This section follows a minibinder of 94 residues designed against the RNase E/G thioredoxin-like domain-containing protein from marine sediment metagenome.

Target sequence: MLRTSCSYCSGTGRVLSAETVSNMVLRKLEELCNTSRAEAVLLGVHPKVEENLSGAKMLLVKQLEKKGRKTIYIKSSKNIHIERIDVVAVGRLKEIKKIKQMFK

Starting binder sequence: SALIALLLRDIEREARRLVREFRRRIRRLRRRIRVSRAHRILLRAQINQVRHLRRRAQIYARQGDFKKVKEVEDAIDNADVEFDDAIDEVEAAA

Co-folded model of the target and the binder:
Amino acid sequence: MLRTSCSYCSGTGRVLSAETVSNMVLRKLEELCNTSRAEAVLLGVHPKVEENLSGAKMLLVKQLEKKGRKTIYIKSSKNIHIERIDVVAVGRLKEIKKIKQMFK
Amino acid sequence: SALIALLLRDIEREARRLVREFRRRIRRLRRRIRVSRAHRILLRAQINQVRHLRRRAQIYARQGDFKKVKEVEDAIDNADVEFDDAIDEVEAAA
Repeated sequence: MLRTSCSYCSGTGRVLSAETVSNMVLRKLEELCNTSRAEAVLLGVHPKVEENLSGAKMLLVKQLEKKGRKTIYIKSSKNIHIERIDVVAVGRLKEIKKIKQMFK
Repeated sequence: SALIALLLRDIEREARRLVREFRRRIRRLRRRIRVSRAHRILLRAQINQVRHLRRRAQIYARQGDFKKVKEVEDAIDNADVEFDDAIDEVEAAA
């Protein structure tokens, strides 16, 4: 299991890396595309996870959008723990755009 | 890059859709109520903003600036949401 040292783990070092979490995001998105009829989804992640997703992995996100006929938004907040993947909202595109606009 | 090209294509498609929709909604509004000159300028400015953002995205994409292309995508989404508010404001004044 790929992990990065964590200061609030008091030296245990058992926090998943941003790369590992970003791969979990891709699997979560694939699941959502296969199971949800919603037009759009907004995920919340840690900024380091969003950074990891912004390169080559974003091509995979775009492929999932096409296959699932869905708009996928990924936003980050420092208030989200690095291991956490928040499904902030799923729904109609305009509603998700409104929620995204207000995301911290 | 292939990613920036995909982003730009999506932005251009959405921008064209929004301009068509904004024009249609403004025409419907003007059939229902009398819209002042000031409000017509306000509503037209919303269309011009989307067109401006599309042009900015083209520039950023040619520069290879992924971050700026993403920022334009967000700005176009915000313009879509804000157009609803502009229409509501004009209707409330009638």

Every structure and effect described here is the output of a prediction model, not a measurement, and may not reflect real binding.

The first candidate carries one swap, Phe66 to Leu, in the binder's third helix. Its predicted affinity is about the same as that of the starting design, which remains the current lead. Phe66 rests against the target's Ser54, and Leu66 makes only slight contact with it. Both side chains are nonpolar, which may be why exchanging one for the other matters so little.

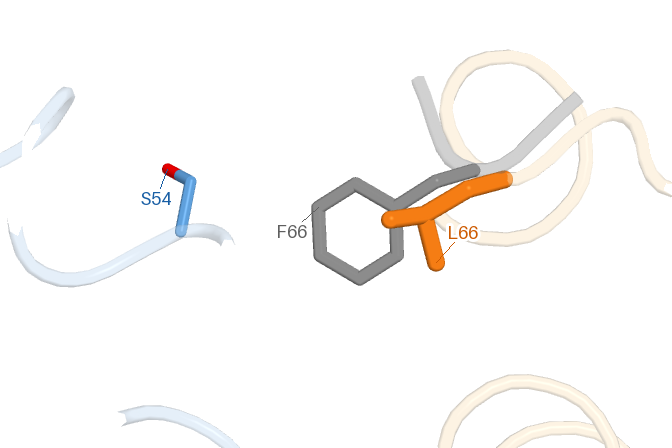
Close-up of Phe66 to Leu, with the old side chain in gray, the new one in orange and the target's Ser54 in blue. Here and below, any dashes link polar atoms that lie close in one sampled model; the discussion ignores those that don't recur across predictions.

The next candidate combines three swaps: Asp10 to Pro and Glu14 to Phe in the binder's first helix, and Asp84 to Asn in its third. It ranks far lower than the current lead, which is kept. In the lead, Asp10 forms a salt bridge with the target's Lys62, though it also lies near the like charge of Glu65; Glu14 pairs with Lys97, and Asp84 with Lys94. The model finds no reliable placement for the new version, so its contacts cannot be read. All three swaps remove a negative charge facing a lysine, a likely reason for the drop, but their separate shares are unknown.

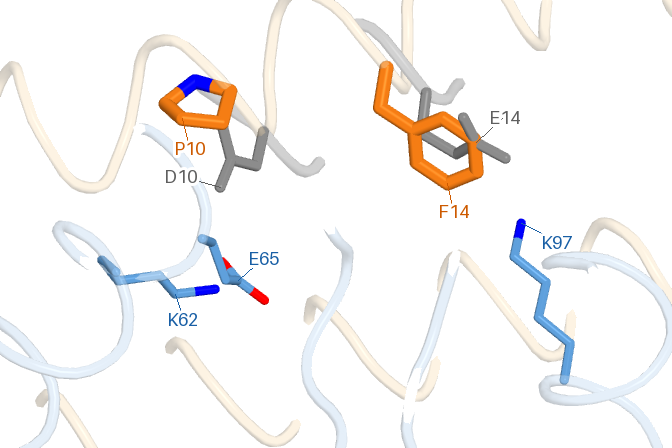
Close-up of Asp10 to Pro and Glu14 to Phe, with the target's Lys62, Glu65 and Lys97.

Ala15 to Ser, in the first helix, is tested alone. The candidate is a better predicted binder than the current lead and replaces it. Neither Ala15 nor Ser15 has a steady contact with the target, and the only recorded change is a loss: Phe66 no longer rests firmly on the target's Ser54. The contacts therefore do not explain the gain.

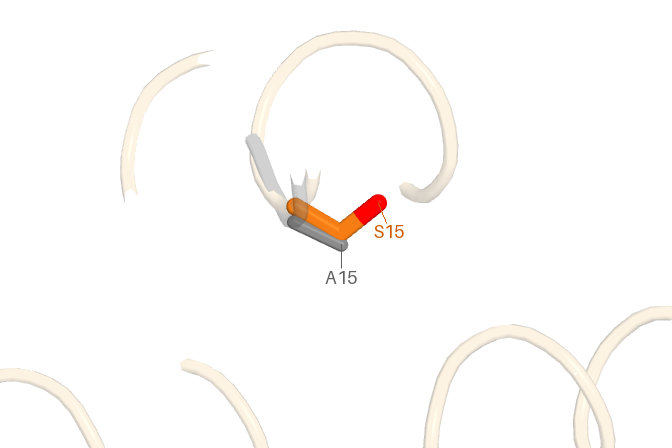
Close-up of Ala15 to Ser, where no target residue is close enough to be drawn.

With Ser15 in place, Val81 to Phe is introduced in the third helix. Predicted affinity falls steeply, and the current lead stays. Val81 lies against the target's Lys97 and Lys98; Phe81 reaches these and also Lys94 and Gln101. Elsewhere, the binder's Ala2 settles on the target's Leu59, and its Lys70 gains a salt bridge with Glu50 and a hydrogen bond to the backbone of Ile74. In exchange, the binder's Glu73 loses its salt bridge with Lys62, and Asp77 loses both its hydrogen bond and its packing with Tyr73. The larger ring probably shifts the binder at the expense of contacts it already had.

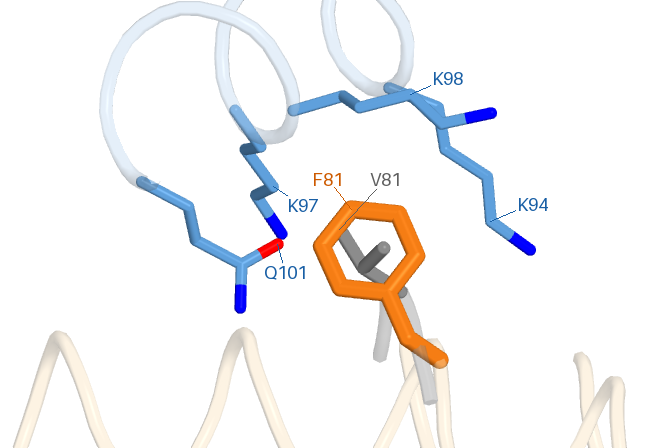
Close-up of Val81 to Phe, with the target's Lys94, Lys97, Lys98 and Gln101.

Leu7 to Phe changes a residue near the start of the first helix. This candidate ranks higher than the current lead and takes its place. Leu7 only grazes the target's Lys62, whereas Phe7 lies against both Lys62 and Met58. The bigger nonpolar side chain plausibly covers more of the target surface here.

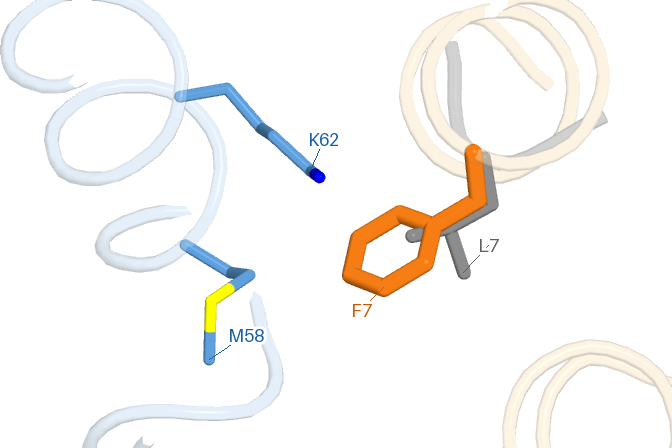
Close-up of Leu7 to Phe, with the target's Met58 and Lys62.

Ala2 to Glu is made at the very beginning of the first helix. The model sees no real difference in affinity, so the current lead, now carrying Ser15 and Phe7, is retained. Ala2 makes slight contact with the target's Leu59, and the longer Glu2 makes fuller contact. Since Leu59 is nonpolar, it offers the new carboxylate no charge to pair with, which may limit the benefit.

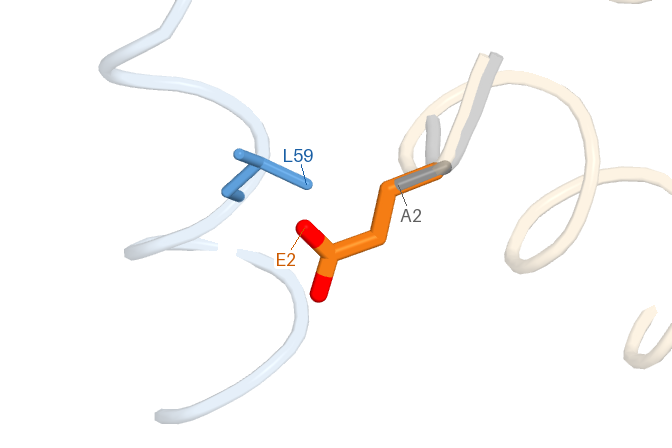
Close-up of Ala2 to Glu, with the target's Leu59.

At position 66 of the third helix, Phe66 is now exchanged for Gln. The result is a poorer predicted binder, and the current lead is unchanged. Both side chains touch the target's Ser54 only lightly. The binder's Asn78 gains a hydrogen bond to Gln101, but this does not make up the difference. Given that Leu is tolerated here, the polarity of Gln may be what the position disfavors.

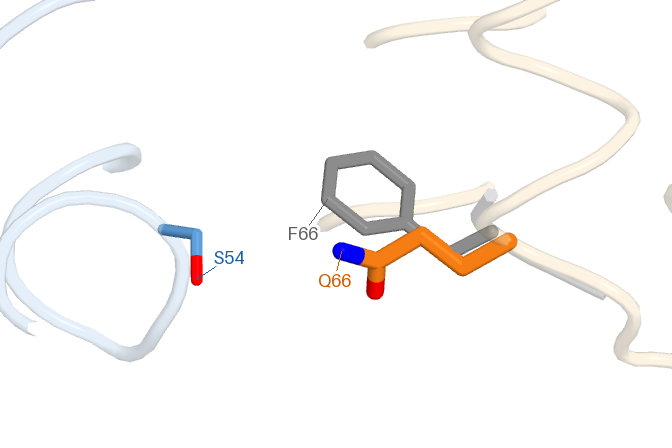
Close-up of Phe66 to Gln, with the target's Ser54.

Three swaps arrive together in the next candidate: Ala2 to Glu and Arg25 to Asp in the first helix, and Asn78 to Asp in the third. It outranks the current lead and becomes the new one. Glu2 again lies against the target's Leu59. Arg25 sits near the like charge of Lys94, while Asp25 has no steady contact. Asn78 packs against Gln101, and Asp78 keeps that contact and adds a hydrogen bond; the binder's Asp84 also packs on Lys94. Removing a positive charge close to a lysine may help, but the three effects are not separated. Glu2 alone made no clear difference, which points toward the other two swaps or the combination.

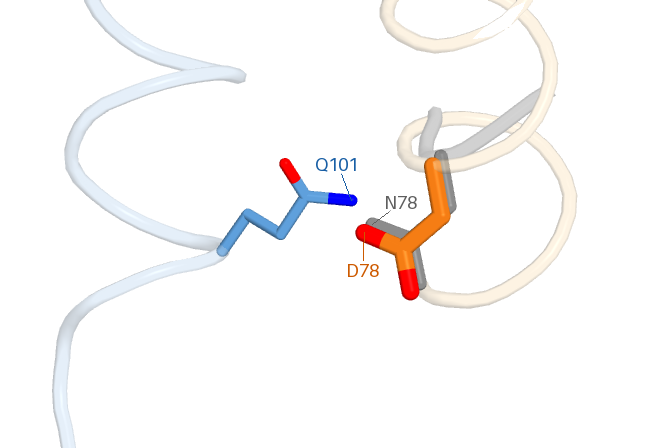
Close-up of Asn78 to Asp, with the target's Gln101.

Asp10 to Asn, in the first helix, alters charge while leaving size almost untouched. The candidate ranks lower, and the current lead holds. Asp10 has a salt bridge with the target's Lys62 and an unfavorable neighbor in Glu65; Asn10 has no steady contact with the target. Losing the attraction to Lys62 seems to cost more than escaping the repulsion from Glu65 returns.

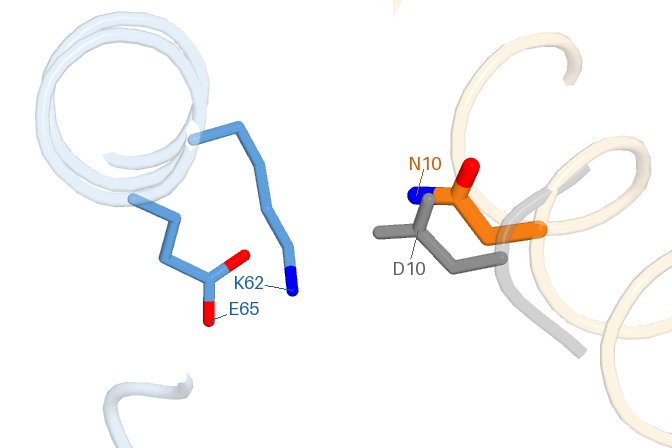
Close-up of Asp10 to Asn, with the target's Lys62 and Glu65.

Another triple candidate joins Leu6 to Gly in the first helix with Glu73 to Ala and Asp84 to Ala in the third. Its predicted affinity is far below that of the current lead, which stands. In the lead, Leu6 lies along the target's Lys62, Glu73 lightly touches the same lysine, and Asp84 both packs on Lys94 and forms a salt bridge with it. The model gives no dependable pose for the variant. Together the swaps strip away nonpolar bulk and two negative charges, a plausible cause of the fall, but no single one can be blamed.

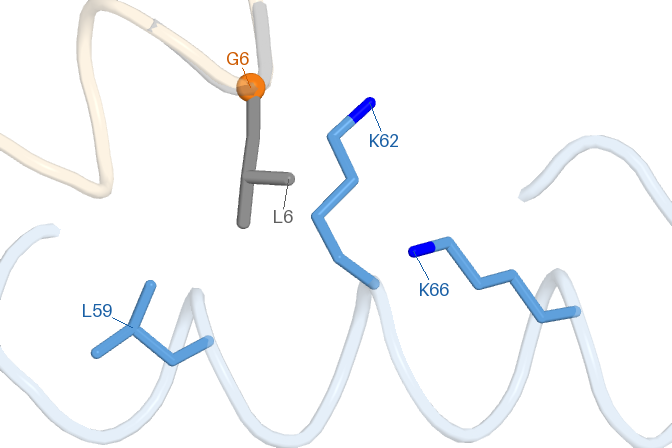
Close-up of Leu6 to Gly, laid onto the earlier design's pose, with the target's Leu59, Lys62 and Lys66.

Asp78 to Gly returns to the third helix. This is a poorer predicted binder than the current lead, which is kept. Asp78 packs on the target's Gln101 and hydrogen-bonds to it, while Gly78 barely reaches it. With no side chain, glycine cannot supply either contact, which probably accounts for the decline.

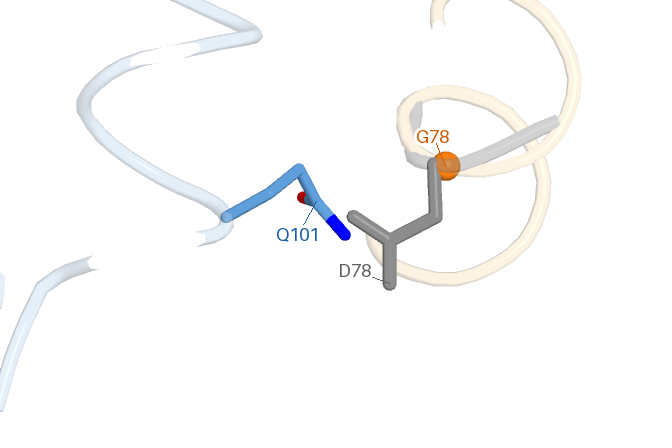
Close-up of Asp78 to Gly, with the target's Gln101.

Leu6 to Ile is a modest change of shape in the first helix. The candidate ranks level with the current lead and does not displace it. Either side chain lies against the target's Lys62. The two are equally nonpolar and alike in size, so a similar result is unsurprising.

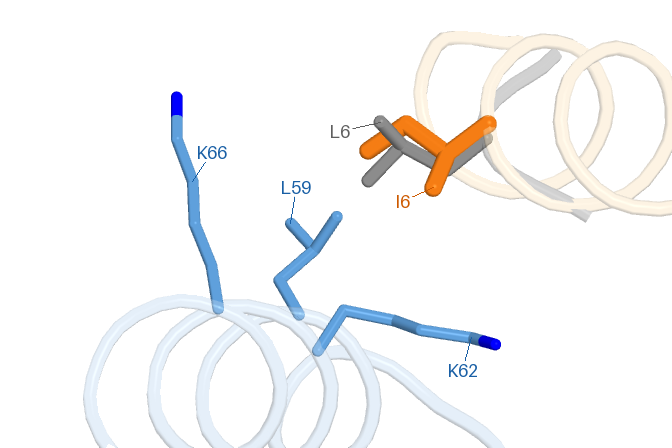
Close-up of Leu6 to Ile, with the target's Leu59, Lys62 and Lys66.

Val81 to Thr keeps the side chain small but adds a hydroxyl group. Predicted affinity falls, and the current lead remains. Thr81 retains the contacts with the target's Lys97 and Lys98 and gains a hydrogen bond to Gln101. The binder's Asp78 also picks up a salt bridge with Lys104, while Asp84 loses its packing on Lys94. The added polar contacts do not pay off, perhaps because this spot favors a fully nonpolar side chain.

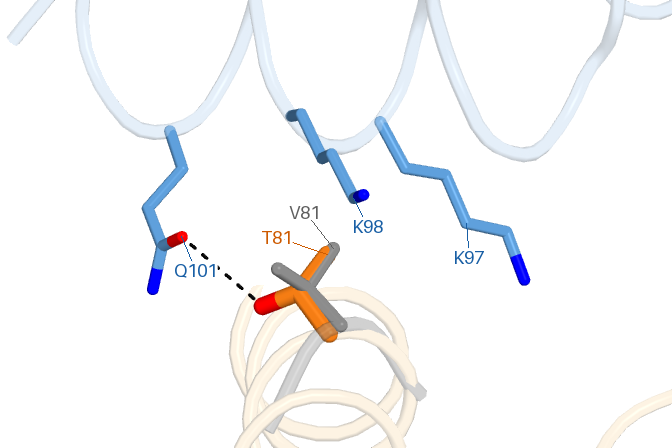
Close-up of Val81 to Thr, with the target's Lys97, Lys98 and Gln101.

Leu6 to Trp places a large aromatic group in the first helix. The candidate ranks far lower than the current lead, which is retained. Trp6 still lies against the target's Lys62, and the binder's Lys70 gains a salt bridge with Glu50 and a hydrogen bond to the backbone of Ile74. However, Glu2 loses its contact with Leu59 and Leu3 its contact with Met58; Asp10 also moves away from the like charge of Glu65. Trp is probably too bulky to fit without disturbing its neighbors.

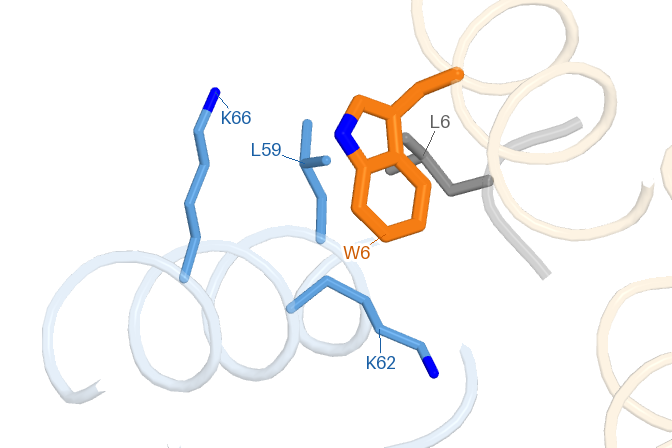
Close-up of Leu6 to Trp, with the target's Leu59, Lys62 and Lys66.

Glu14 to Gln in the first helix is combined with Asp74 to Glu and Asp78 to Asn in the third. Together they give a poorer predicted binder, so the current lead stays. Gln14 replaces a salt bridge to the target's Lys97 with a hydrogen bond. Glu74 preserves the salt bridges with Lys75 and Lys100, and Asn78 preserves both the packing and the hydrogen bond with Gln101. The binder's Glu73 even gains a salt bridge with Lys62. The weaker, uncharged link at position 14 may contribute to the drop, but the grouping leaves this unproven.

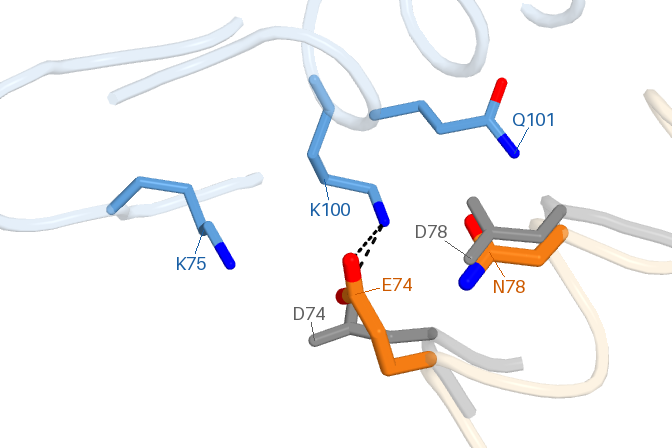
Close-up of Asp74 to Glu and Asp78 to Asn, with the target's Lys75, Lys100 and Gln101.

Asp74 to Pro is made on its own in the third helix. Predicted affinity drops sharply, leaving the current lead in place. Asp74 bridges to the target's Lys75 and Lys100, but Pro74 only brushes Lys100. Three contacts appear elsewhere in the binder: Glu73 pairs with Lys62, Asp84 with Lys98, and Val81 packs on Gln101. Two disappear, Leu6 on Lys62 and Phe7 on Met58. Loss of the negative charge between two lysines is a likely part of the cost.

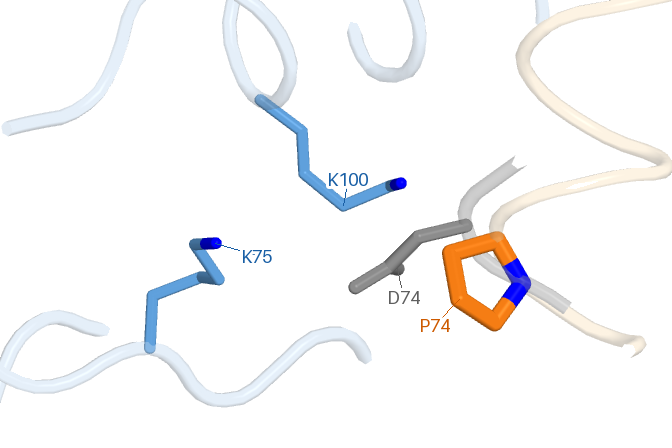
Close-up of Asp74 to Pro, with the target's Lys75 and Lys100.

Phe7 to Tyr adds a hydroxyl group to the aromatic ring in the first helix. The outcome is about even with the current lead, which is not replaced. Tyr7 keeps its contact with the target's Lys62 but loses the one with Met58, and the binder's Asp84 no longer packs on Lys94. The retained aromatic ring may be enough to hold the predicted affinity steady.

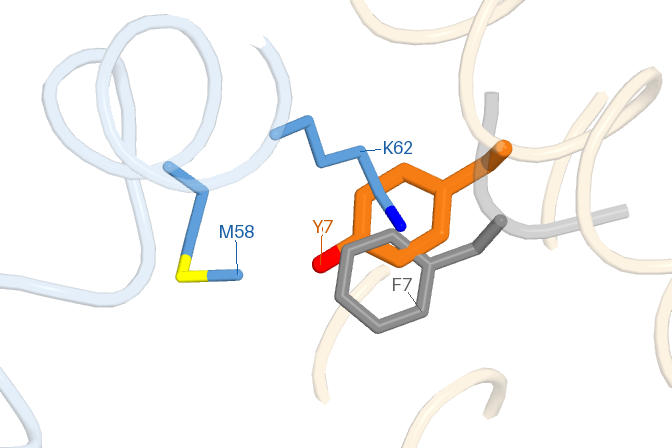
Close-up of Phe7 to Tyr, with the target's Met58 and Lys62.

Val81 to Asp puts a negative charge in the third helix, facing a lysine-rich surface. The candidate nonetheless ranks far below the current lead, which is unchanged. Val81 packs on the target's Lys97 and Lys98, whereas the model offers no trustworthy pose with Asp81. As with Thr, polarity at this position appears unfavorable, even with lysines nearby.

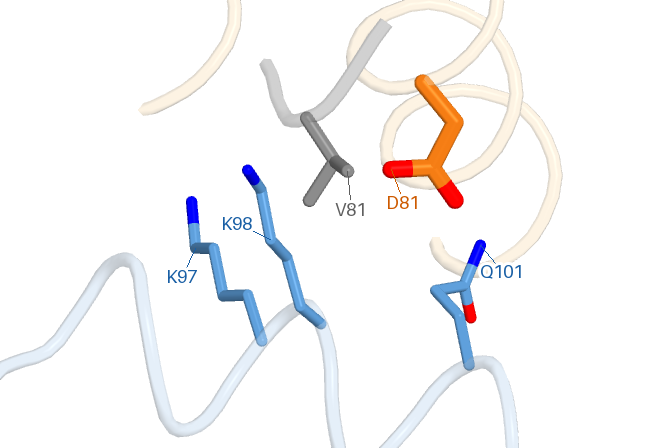
Close-up of Val81 to Asp, with the target's Lys97, Lys98 and Gln101.

The overall best is therefore the current lead, which differs from the starting design by Ala2 to Glu, Leu7 to Phe, Ala15 to Ser, Arg25 to Asp and Asn78 to Asp. It ranks far higher than the start, and its interface is predicted with confidence.

Final binder sequence: SELIALFLRDIERESRRLVREFRRDIRRLRRRIRVSRAHRILLRAQINQVRHLRRRAQIYARQGDFKKVKEVEDAIDDADVEFDDAIDEVEAAA

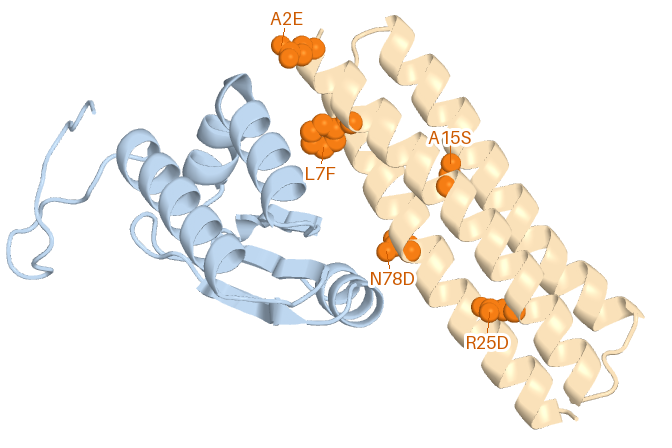
The whole final complex, with the target in pale blue, the binder in pale orange and the side chains that differ from the start shown as orange spheres.

Taken together, the predictions favor a binder that meets this target's many lysines with acidic side chains. Asp10 faces Lys62, and both swaps there lower the ranking, the one to Asn in isolation. Asp74 faces Lys75 and Lys100; Pro is strongly disfavored, while Glu keeps the salt bridges but is tested only in company. Glu14 opposite Lys97 and Asp84 opposite Lys94 look worth keeping, although their replacements always come in groups. Asp77 and Asp80 also pair with lysines in the final model, but neither is varied. At position 78, a side chain that can reach Gln101 is preferred to glycine; whether Asp is better than Asn is not settled in isolation.

Between the charges, the first helix needs nonpolar contact around Met58, Leu59 and Lys62. Position 6 accepts Leu or Ile but not the bulk of Trp, and position 7 favors Phe over Leu, with Tyr about equal to Phe. Position 81 calls for a compact, nonpolar side chain: Phe, Thr and Asp all do worse than Val, even when they add contacts. Position 66 tolerates Phe or Leu better than Gln. Ser15 helps for reasons the contacts do not reveal, and the value of Asp25 remains tied to the swaps made with it. What to avoid is losing acids that face lysines, forcing large rings into positions 6 or 81, and assuming that more contacts mean a higher predicted affinity.